# A nanobody against an alphaproteobacterial response regulator

The target is a two-component system response regulator from Alphaproteobacteria: MSLFRLLIVDDHPIVLAGLKLLLQGNDRFDVSGEANSARTARIEAERVQPDIIVTDLIMGDGDGIALIEDLRAILPAARIIVYSSRDETVWGPLVIYAGAHGYVAKSEPLETVAVALDRVVAGAIHLSEPVQQLLIGDLARRCDRRTDIGALSGRELQVLRLIGSGATLQSLAKELGLSVKTVGTYRERLKVKLGLDSVRMLERYAADHLAGRLDPS

The starting binder is a nanobody (VHH): EVQLVESGGGLVQPGGSLRLSCAASGRTSGILVMAWYRQAPGKGRELVAGITDGGFAGYADSVKGRFTISRDNAKNTLYLQMNSLRPEDTAVYYCVAFVIPPGSGSASYDSIYIYWGQGTLVTVSS

Here is the predicted structure of the unmutated complex.
């Protein structure tokens, strides 16, 4: 039985070394390639044709959400686990919406990556319980076209209020420590969850909320 | 695309039990969450319970402790065990699947696809 081919992506050499040591002698996974940037990750994905990819979110040359989307396009059958120091409650749902299959916080023991690898190649999604709870809540609200603003998560409400105050995608990204693309993803999710047909309607809804005008829902 | 077929609905007395099933077919890879929604006469659809691919379950407050959601990944089947049924549980129950978009050819990879079953009627009355 052949090993699963693994590509590891992180711009910190110590993380790459730690992952290789973790999987040394593993009877299921072979570290078949590594990359230290979003650009080289795309090149290595095409060259290596991995079954599974473990990638950081934030690297100096790019947006990790965009990288996930590109890797899914290059390798539709590949599984993607994000290994990141970012806040899992903000980023966990976002990487899943971008097409990833798992999230492991770098604050967790390194062995958690091995657990996530085993689960993800078996067809499961690997997320912490807090992130799974957020995911169910997010999806529940998408099916209610008359979503009360009180049903939004604290993070979603924070984003909505920043939009209502006139924040551009750039200023919202700066405020939250996110890429413009990631903030755009939040904005689309809010639009869908609130049952609004356009970004312009979302901006008006958000402004009305801040101004204390009647909730149009 | 995913097809969902519910079964197990019917008439039951208050305090009774029913088990709903939902068979998923088609492109079942990429199902992120499966859920049960219900719609009572004259009301909107509401979440009853959801379960992730990894088995983490969430419940509406009105059914906690009475209903249990589960899934059999080998059979691509979702279940809802409903115990201690009340007249206010009377509704059409819908199976729902939330699916990760395909990895290629889509400008909206961050959008989740939603598939609905046709529903099964549960009536709780004396």
């Amino acid at each position: 039985m052949s090993l699963f081919r693994l590509l590891i992506v992180d711009d910190h050499p110590i993380v790459l070394a730690g992952l290789k040591l973790l999987l040394q002698g593993n009877d299921r996974f072979d570290v078949s390639g590594e990359a230290n940037s979003a650009r080289t990750a795309r090149i290595e994905a095409e060259r290596v044709q991995p079954d599974i990819i473990v990638t950081d979110l934030i690297m100096g040359d790019g947006d990790g959400i965009a990288l996930i989307e590109d890797l899914r396009a290059i390798l539709p059958a590949a599984r993607i686990i994000v290994y990141s120091s970012r806040d899992e409650t903000v980023w966990g749902p976002l990487v899943i919406y971008a097409g990833a299959h798992g999230y492991v916080a770098k604050s967790e023991p390194l062995e958690t990556v091995a657990v996530a690898l085993d689960r993800v190649v078996a067809g499961a999604i690997h997320l912490s319980e807090p992130v799974q709870q957020l995911l169910i809540g997010d999806l529940a609200r998408r099916c209610d076209r008359r979503t009360d603003i009180g049903a939004l998560s604290g993070r979603e409400l924070q984003v909505l209020r920043l939009i209502g105050s006139g924040a551009t995608l750039q200023s919202l990204a700066k405020e939250l420590g996110l890429s413009v693309k990631t903030v755009g993803t939040y904005r689309e999710r809010l639009k869908v969850k609130l049952g609004l047909d356009s970004v312009r309607m979302l901006e008006r809804y958000a402004a009305d909320h801040l101004a204390g005008r009647l909730d149009p829902s | 695309e995913v097809q969902l077929v519910e079964s197990g609905g019917g008439l039951v007395q208050p305090g009774g039990s029913l088990r709903l099933s939902c068979a998923a077919s088609g492109r079942t890879s990429g199902i992120l969450v499966m859920a049960w929604y219900r719609q009572a006469p004259g009301k909107g659809r509401e979440l009853v319970a959801g379960i992730t691919d990894g088995g983490f379950a969430g419940y509406a407050d009105s059914v906690k402790g009475r209903f249990t959601i589960s899934r059999d990944n080998a059979k691509n089947t979702l279940y809802l065990q409903m115990n201690s049924l009340r007249p206010e549980d009377t509704a059409v129950y819908y199976c729902v699947a939330f699916v990760i978009p395909p990895g290629s050819g889509s400008a909206s990879y961050d959008s989740i696809y939603i598939y609905w079953g046709q529903g099964t009627l549960v009536t709780v009355s004396s």

Numbering runs sequentially along each chain and follows no antibody scheme. All structures and binding effects here are computed rather than measured, and they may be mistaken.

The site is mostly helical. Target Leu135, Ile136, Leu139 and Cys143 form a hydrophobic stretch, with polar Glu129, Gln132 and Gln133 at one end. Nearby lie target Ile96, Tyr97 and a loop carrying Ile125. The binder's CDR2 covers the polar end, CDR1 sits around Leu135, and CDR3 and the framework meet at Cys143. Each candidate is built on, and compared with, the parent sequence, meaning the best design so far.

## The edges of CDR2 and CDR3

The first candidate is G54L+G103S. In the parent sequence, Gly54 of CDR2 grazes target Arg119 and Ile125, while Gly103 of CDR3 grazes target Arg72 and Ala73. Predicted binding is essentially unchanged, and neither mutation is kept. Leu54 rests against target Ile125 and Gln132, and Ser103 only brushes target Arg72. Both positions seem to accept these side chains, but the added contact brings no net benefit.

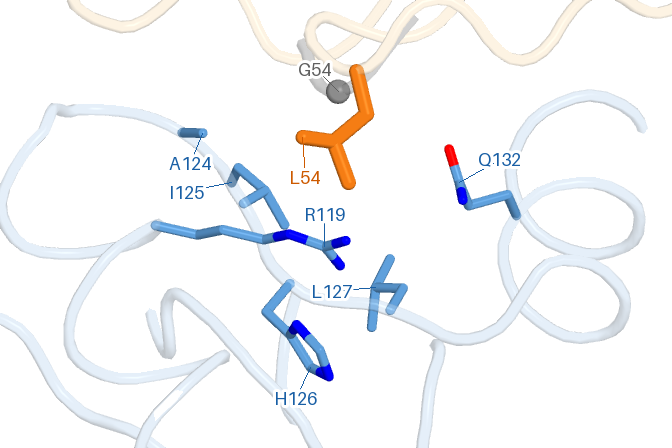
G54L, with the old residue in gray, the new one in orange, and target residues including Arg119, Ile125 and Gln132 in blue. Here and below, any dashes link polar atoms that lie close in one sampled model; the description keeps to bonds found in a majority of the models.

G103W puts a tryptophan in place of that same CDR3 glycine beside target Arg72 and Ala73. It is predicted to destabilize the complex. The binder can no longer be placed reliably, so there are no contacts to read. The indole may be too bulky here, or the loop may need a more flexible residue.

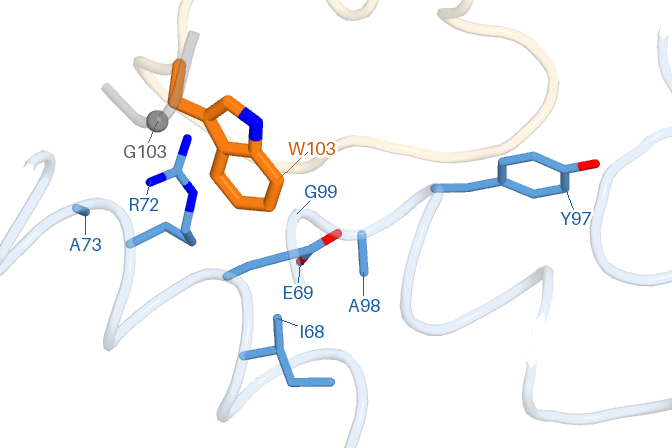
G103W near target Glu69, Arg72, Ala73 and Tyr97.

## Along the target from Glu129 to Cys143

F56N+D110N changes binder Phe56, which lies across target Glu129, Gln132, Gln133 and Ile136, and Asp110 of CDR3, which has no persistent partner. The result is a predicted loss, with no dependable binding geometry. Trading a broad ring for a small amide is the likelier cause, although the two mutations are not separated.

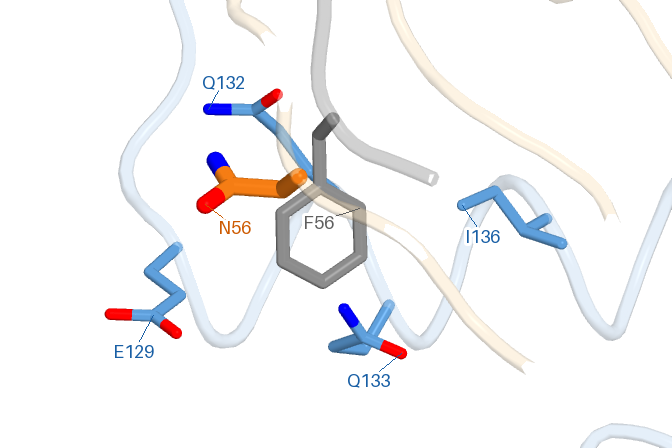
F56N with target Glu129, Gln132, Gln133 and Ile136.

F98I replaces the CDR3 ring that sits against target Leu139 and Cys143. This is predicted to diminish binding sharply, and the binder's placement becomes uncertain. Isoleucine is hydrophobic too, so the position probably depends on the reach and flat shape of phenylalanine.

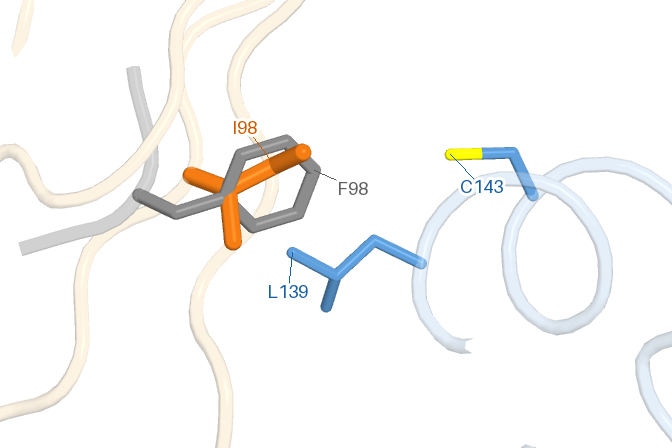
F98I beside target Leu139 and Cys143.

In CDR1, V33Y changes a valine that contacts target Leu135 and Leu139. The complex is predicted to be less stable, and again no clear arrangement emerges. The space against these leucines plausibly suits a compact aliphatic group better than a long ring with a polar tip.

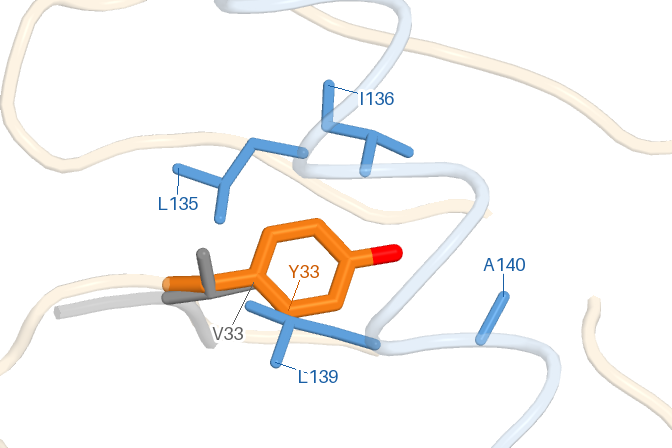
V33Y with target Leu135, Ile136, Leu139 and Ala140.

## CDR3 at target Tyr97 and Arg142

Y109S+I112V alters two CDR3 residues. Tyr109 only skims target Tyr97, while Ile112 contacts target Tyr97 and Leu139 and hydrogen-bonds through its backbone to target Arg142. The pair is predicted to boost binding and becomes the parent sequence.

Ser109 now sits against Tyr97 and makes its own backbone hydrogen bond to Arg142, and Val112 keeps the isoleucine's contacts. Elsewhere, binder Ile100 reaches target Tyr97 and binder Ala107 reaches target Ile65. Binder Leu32 exchanges target Ile125 for Leu139, and binder Asp53 leaves target Ala124. Smaller side chains may let CDR3 settle closer, though neither mutation can be credited alone.

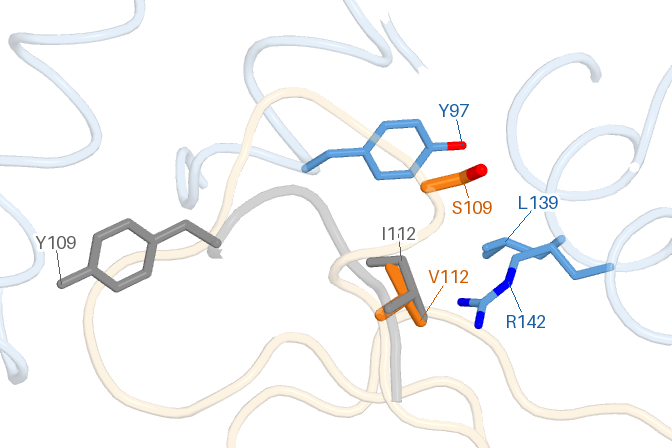
Y109S+I112V near target Tyr97, Leu139 and Arg142, with the old binder laid onto the new pose.

## CDR2 position 56 and the middle of CDR3

F56L+G103P changes the binder ring spanning target Glu129 to Ile136, together with the glycine that brushes target Arg72. A predicted loss follows. Leu56 keeps the polar neighbours but misses Ile136, while Pro103 meets target Arg72 and Pro76. The binder shifts, and CDR3 gives up contacts with target Ile65, Tyr97 and Ala98. Either the shorter side chain or the stiffer loop could be responsible.

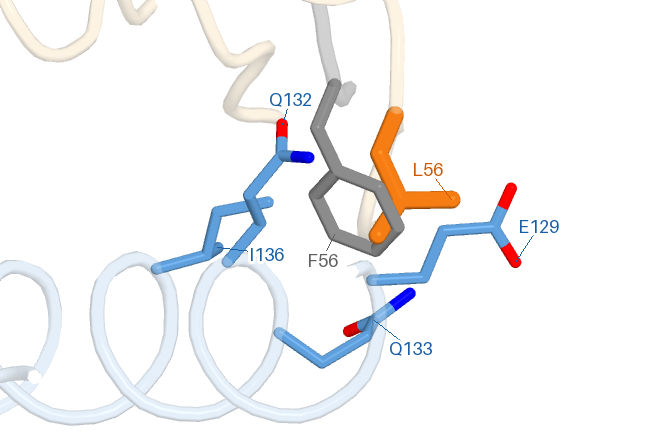
F56L with target Glu129, Gln132, Gln133 and Ile136.

S106I replaces a CDR3 serine whose backbone hydrogen-bonds to that of target Ala98. It is predicted to diminish binding. Ile106 lacks that bond and only grazes target Glu69 and Tyr97. Binder Ile100 moves from target Tyr97 to Gly99, and binder Ala107 leaves target Ile65. A branched side chain probably hinders the close approach that backbone pairing needs.

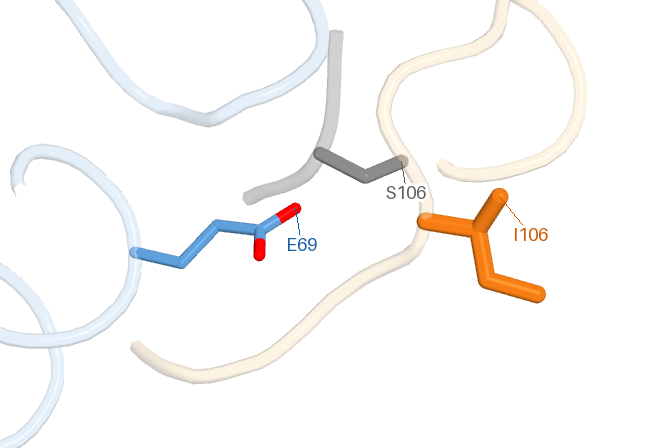
S106I beside target Glu69, with the old binder laid onto the new pose.

Next is F56L+S109F. Binder Phe56 covers target Ile136 and its polar neighbours, and binder Ser109 engages target Tyr97 and Arg142. The combination is predicted to destabilize the complex severely, and it yields no trustworthy structure. A ring at 109 may undo the closer fit of CDR3, on top of any cost from Leu56.

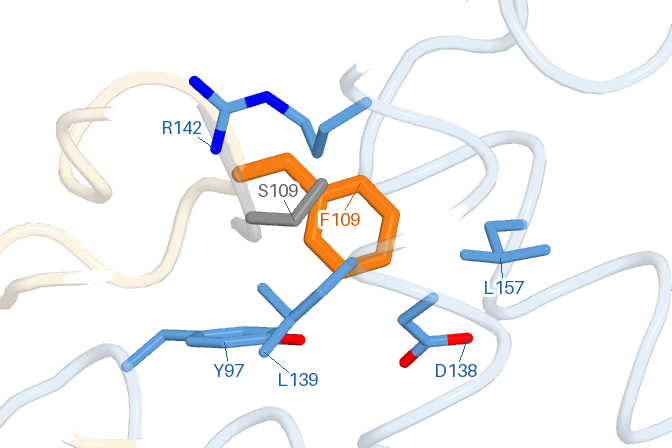
S109F among target Tyr97, Asp138, Leu139 and Arg142.

S111T adds a methyl group to a CDR3 serine that hydrogen-bonds to the backbone of target Tyr97. The outcome is a predicted loss. Thr111 makes no lasting contact, binder Ser109 slips off Tyr97, and binder Ala107 loses target Ile65. The hydroxyl is still present, but the methyl presumably keeps it from lining up.

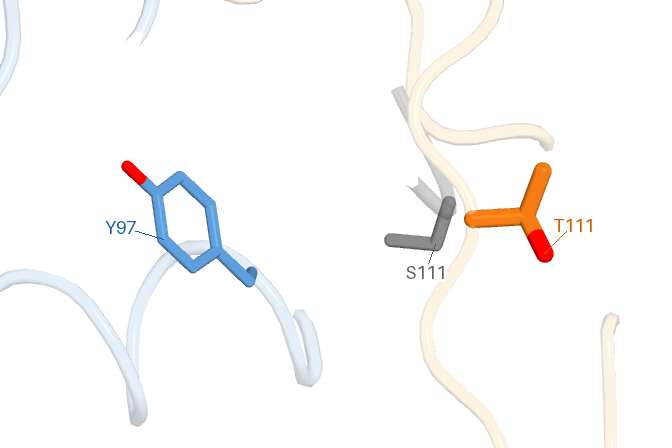
S111T beside target Tyr97.

## CDR2 from target Ile125 to Ile136

D53T changes the binder aspartate that leans on target Ile125 and hydrogen-bonds to its backbone. This is predicted to stabilize the complex, and it joins Y109S+I112V in the parent sequence.

Thr53 keeps the hydrogen bond, and its neighbour Thr52 now contacts Ile125. The backbones of binder Gly54 and Pro101 gain hydrogen bonds to target Arg119 and Arg72, respectively, although binder Leu32 and Ala107 lose some hydrophobic contacts. A neutral hydroxyl is probably cheaper to bury against this loop than a carboxylate.

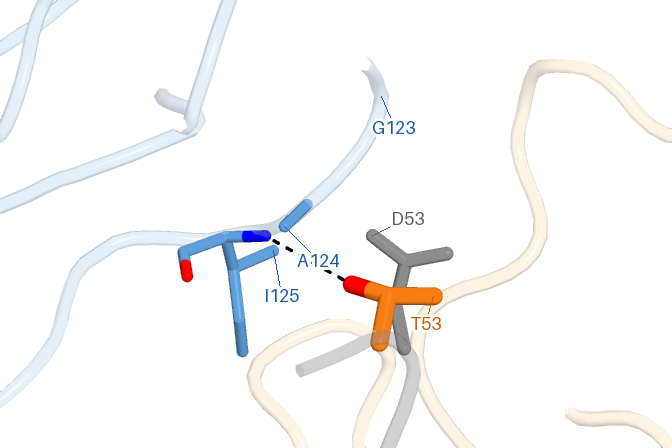
D53T with target Gly123, Ala124 and Ile125.

F56L+D110S alters the binder ring over target Gln133 and Ile136, along with a CDR3 aspartate that now lightly touches target Arg142 and Arg145. The predicted loss is large. Leu56 retains only target Glu129 and Gln132, and Ser110 brushes Arg142. Binder Thr52 loses its packing against target Ile125 and Gln132, and the bond to target Arg119 disappears. This loosening of CDR2 points toward F56L, but removing a negative charge near two arginines may also matter.

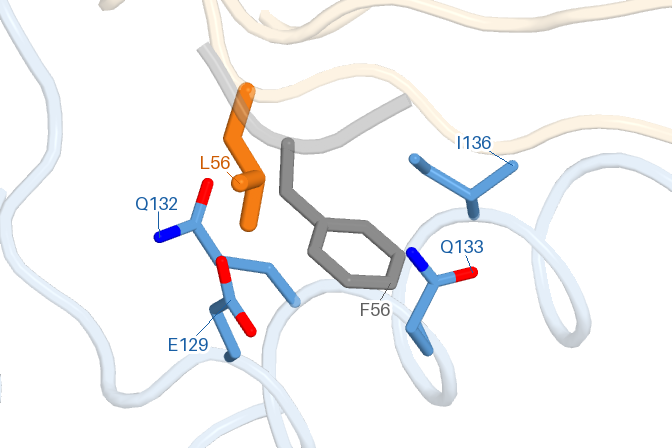
F56L beside target Glu129, Gln132, Gln133 and Ile136.

F56H changes only that ring, which still contacts target Glu129, Gln132, Gln133 and Ile136. It is predicted to diminish binding greatly. His56 keeps the polar partners but loses Ile136, and the binder's backbone bonds to target Arg119 and Arg72 go too. Leucine also misses Ile136 wherever its contacts can be read, so a hydrophobic ring long enough to reach that residue appears to anchor the binder.

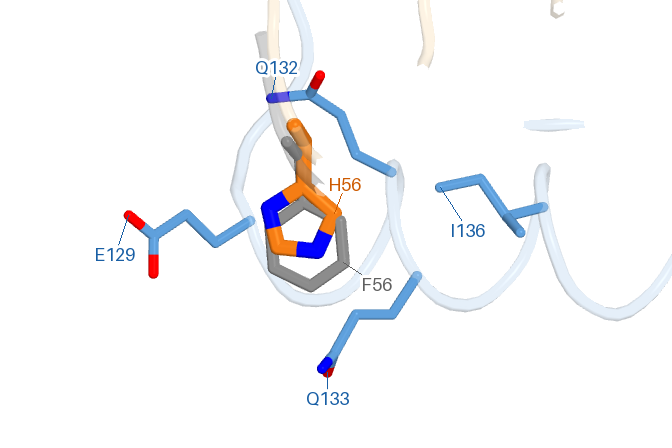
F56H with target Glu129, Gln132, Gln133 and Ile136.

T53I replaces the binder threonine that hydrogen-bonds to the backbone of target Ile125. It is predicted to destabilize the complex. Ile53 lies against Ile125 without the hydrogen bond, and the contacts that arrived with D53T vanish. Both side chains are β-branched, which suggests that threonine's hydroxyl matters more than its branching.

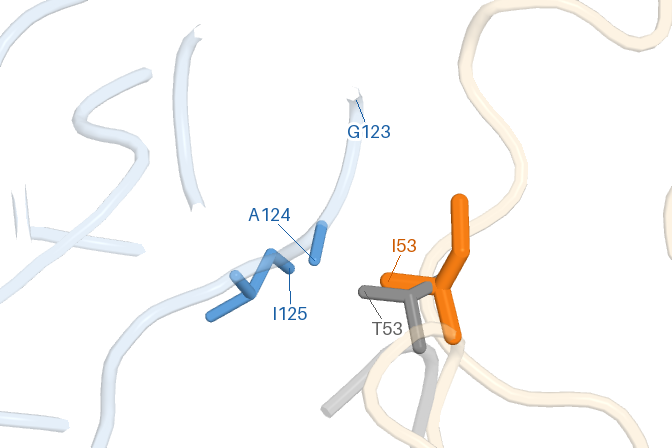
T53I with target Gly123, Ala124 and Ile125.

G58A adds a methyl group to a CDR2 glycine in marginal contact with target Ile136. The result is a predicted gain, and the mutation is kept. Ala58 now rests against Ile136, while a backbone hydrogen bond between binder Ala107 and target Arg155 is lost. The methyl likely fills a small hydrophobic gap.

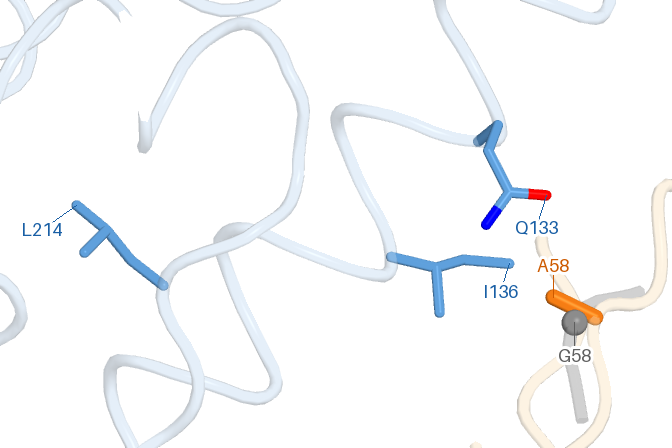
G58A near target Gln133, Ile136 and Leu214.

## The whole interface

The best design carries D53T+G58A+Y109S+I112V and is predicted to bind far better than the starting nanobody: EVQLVESGGGLVQPGGSLRLSCAASGRTSGILVMAWYRQAPGKGRELVAGITTGGFAAYADSVKGRFTISRDNAKNTLYLQMNSLRPEDTAVYYCVAFVIPPGSGSASSDSVYIYWGQGTLVTVSS

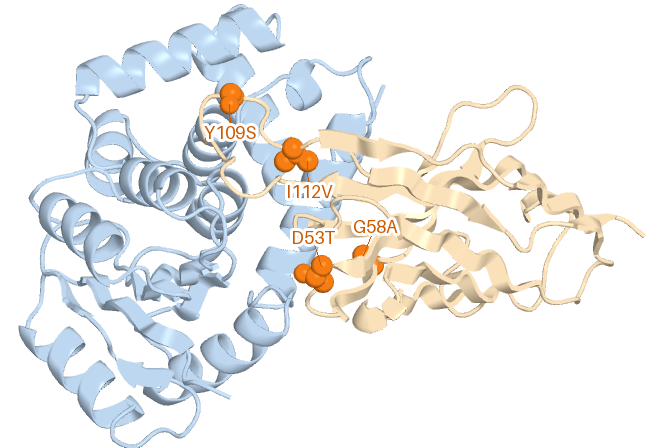
The final complex, with the target in pale blue, the binder in pale orange, and side chains that differ from the start as orange spheres.

The predictions favor closely fitted hydrophobic cover from target Leu135 to Cys143. Binder Phe56 and Ala58 meet Ile136, Phe98 meets Leu139 and Cys143, and compact Val33 contacts Leu135, Ile136 and Leu139. Binder Leu32, Val112 and Ile114, with framework Tyr37 and Trp116, complete the patch.

Around it, the predictions favor small polar residues. Binder Thr53 hydrogen-bonds to the backbone of target Ile125, and binder Thr52 to target Gln132. In the final model, binder Ser106 and Ser111 both bond to the backbone of target Tyr97, while the CDR3 backbone engages target Glu69 and Arg72. Binder Ser109 and Val112 are favored as a pair.

On the binder, the predictions argue against trading Phe56 or Phe98 for smaller side chains, removing the hydrogen-bonding group at 53, and adding bulk at 33, 103, 106, 111 and probably 109.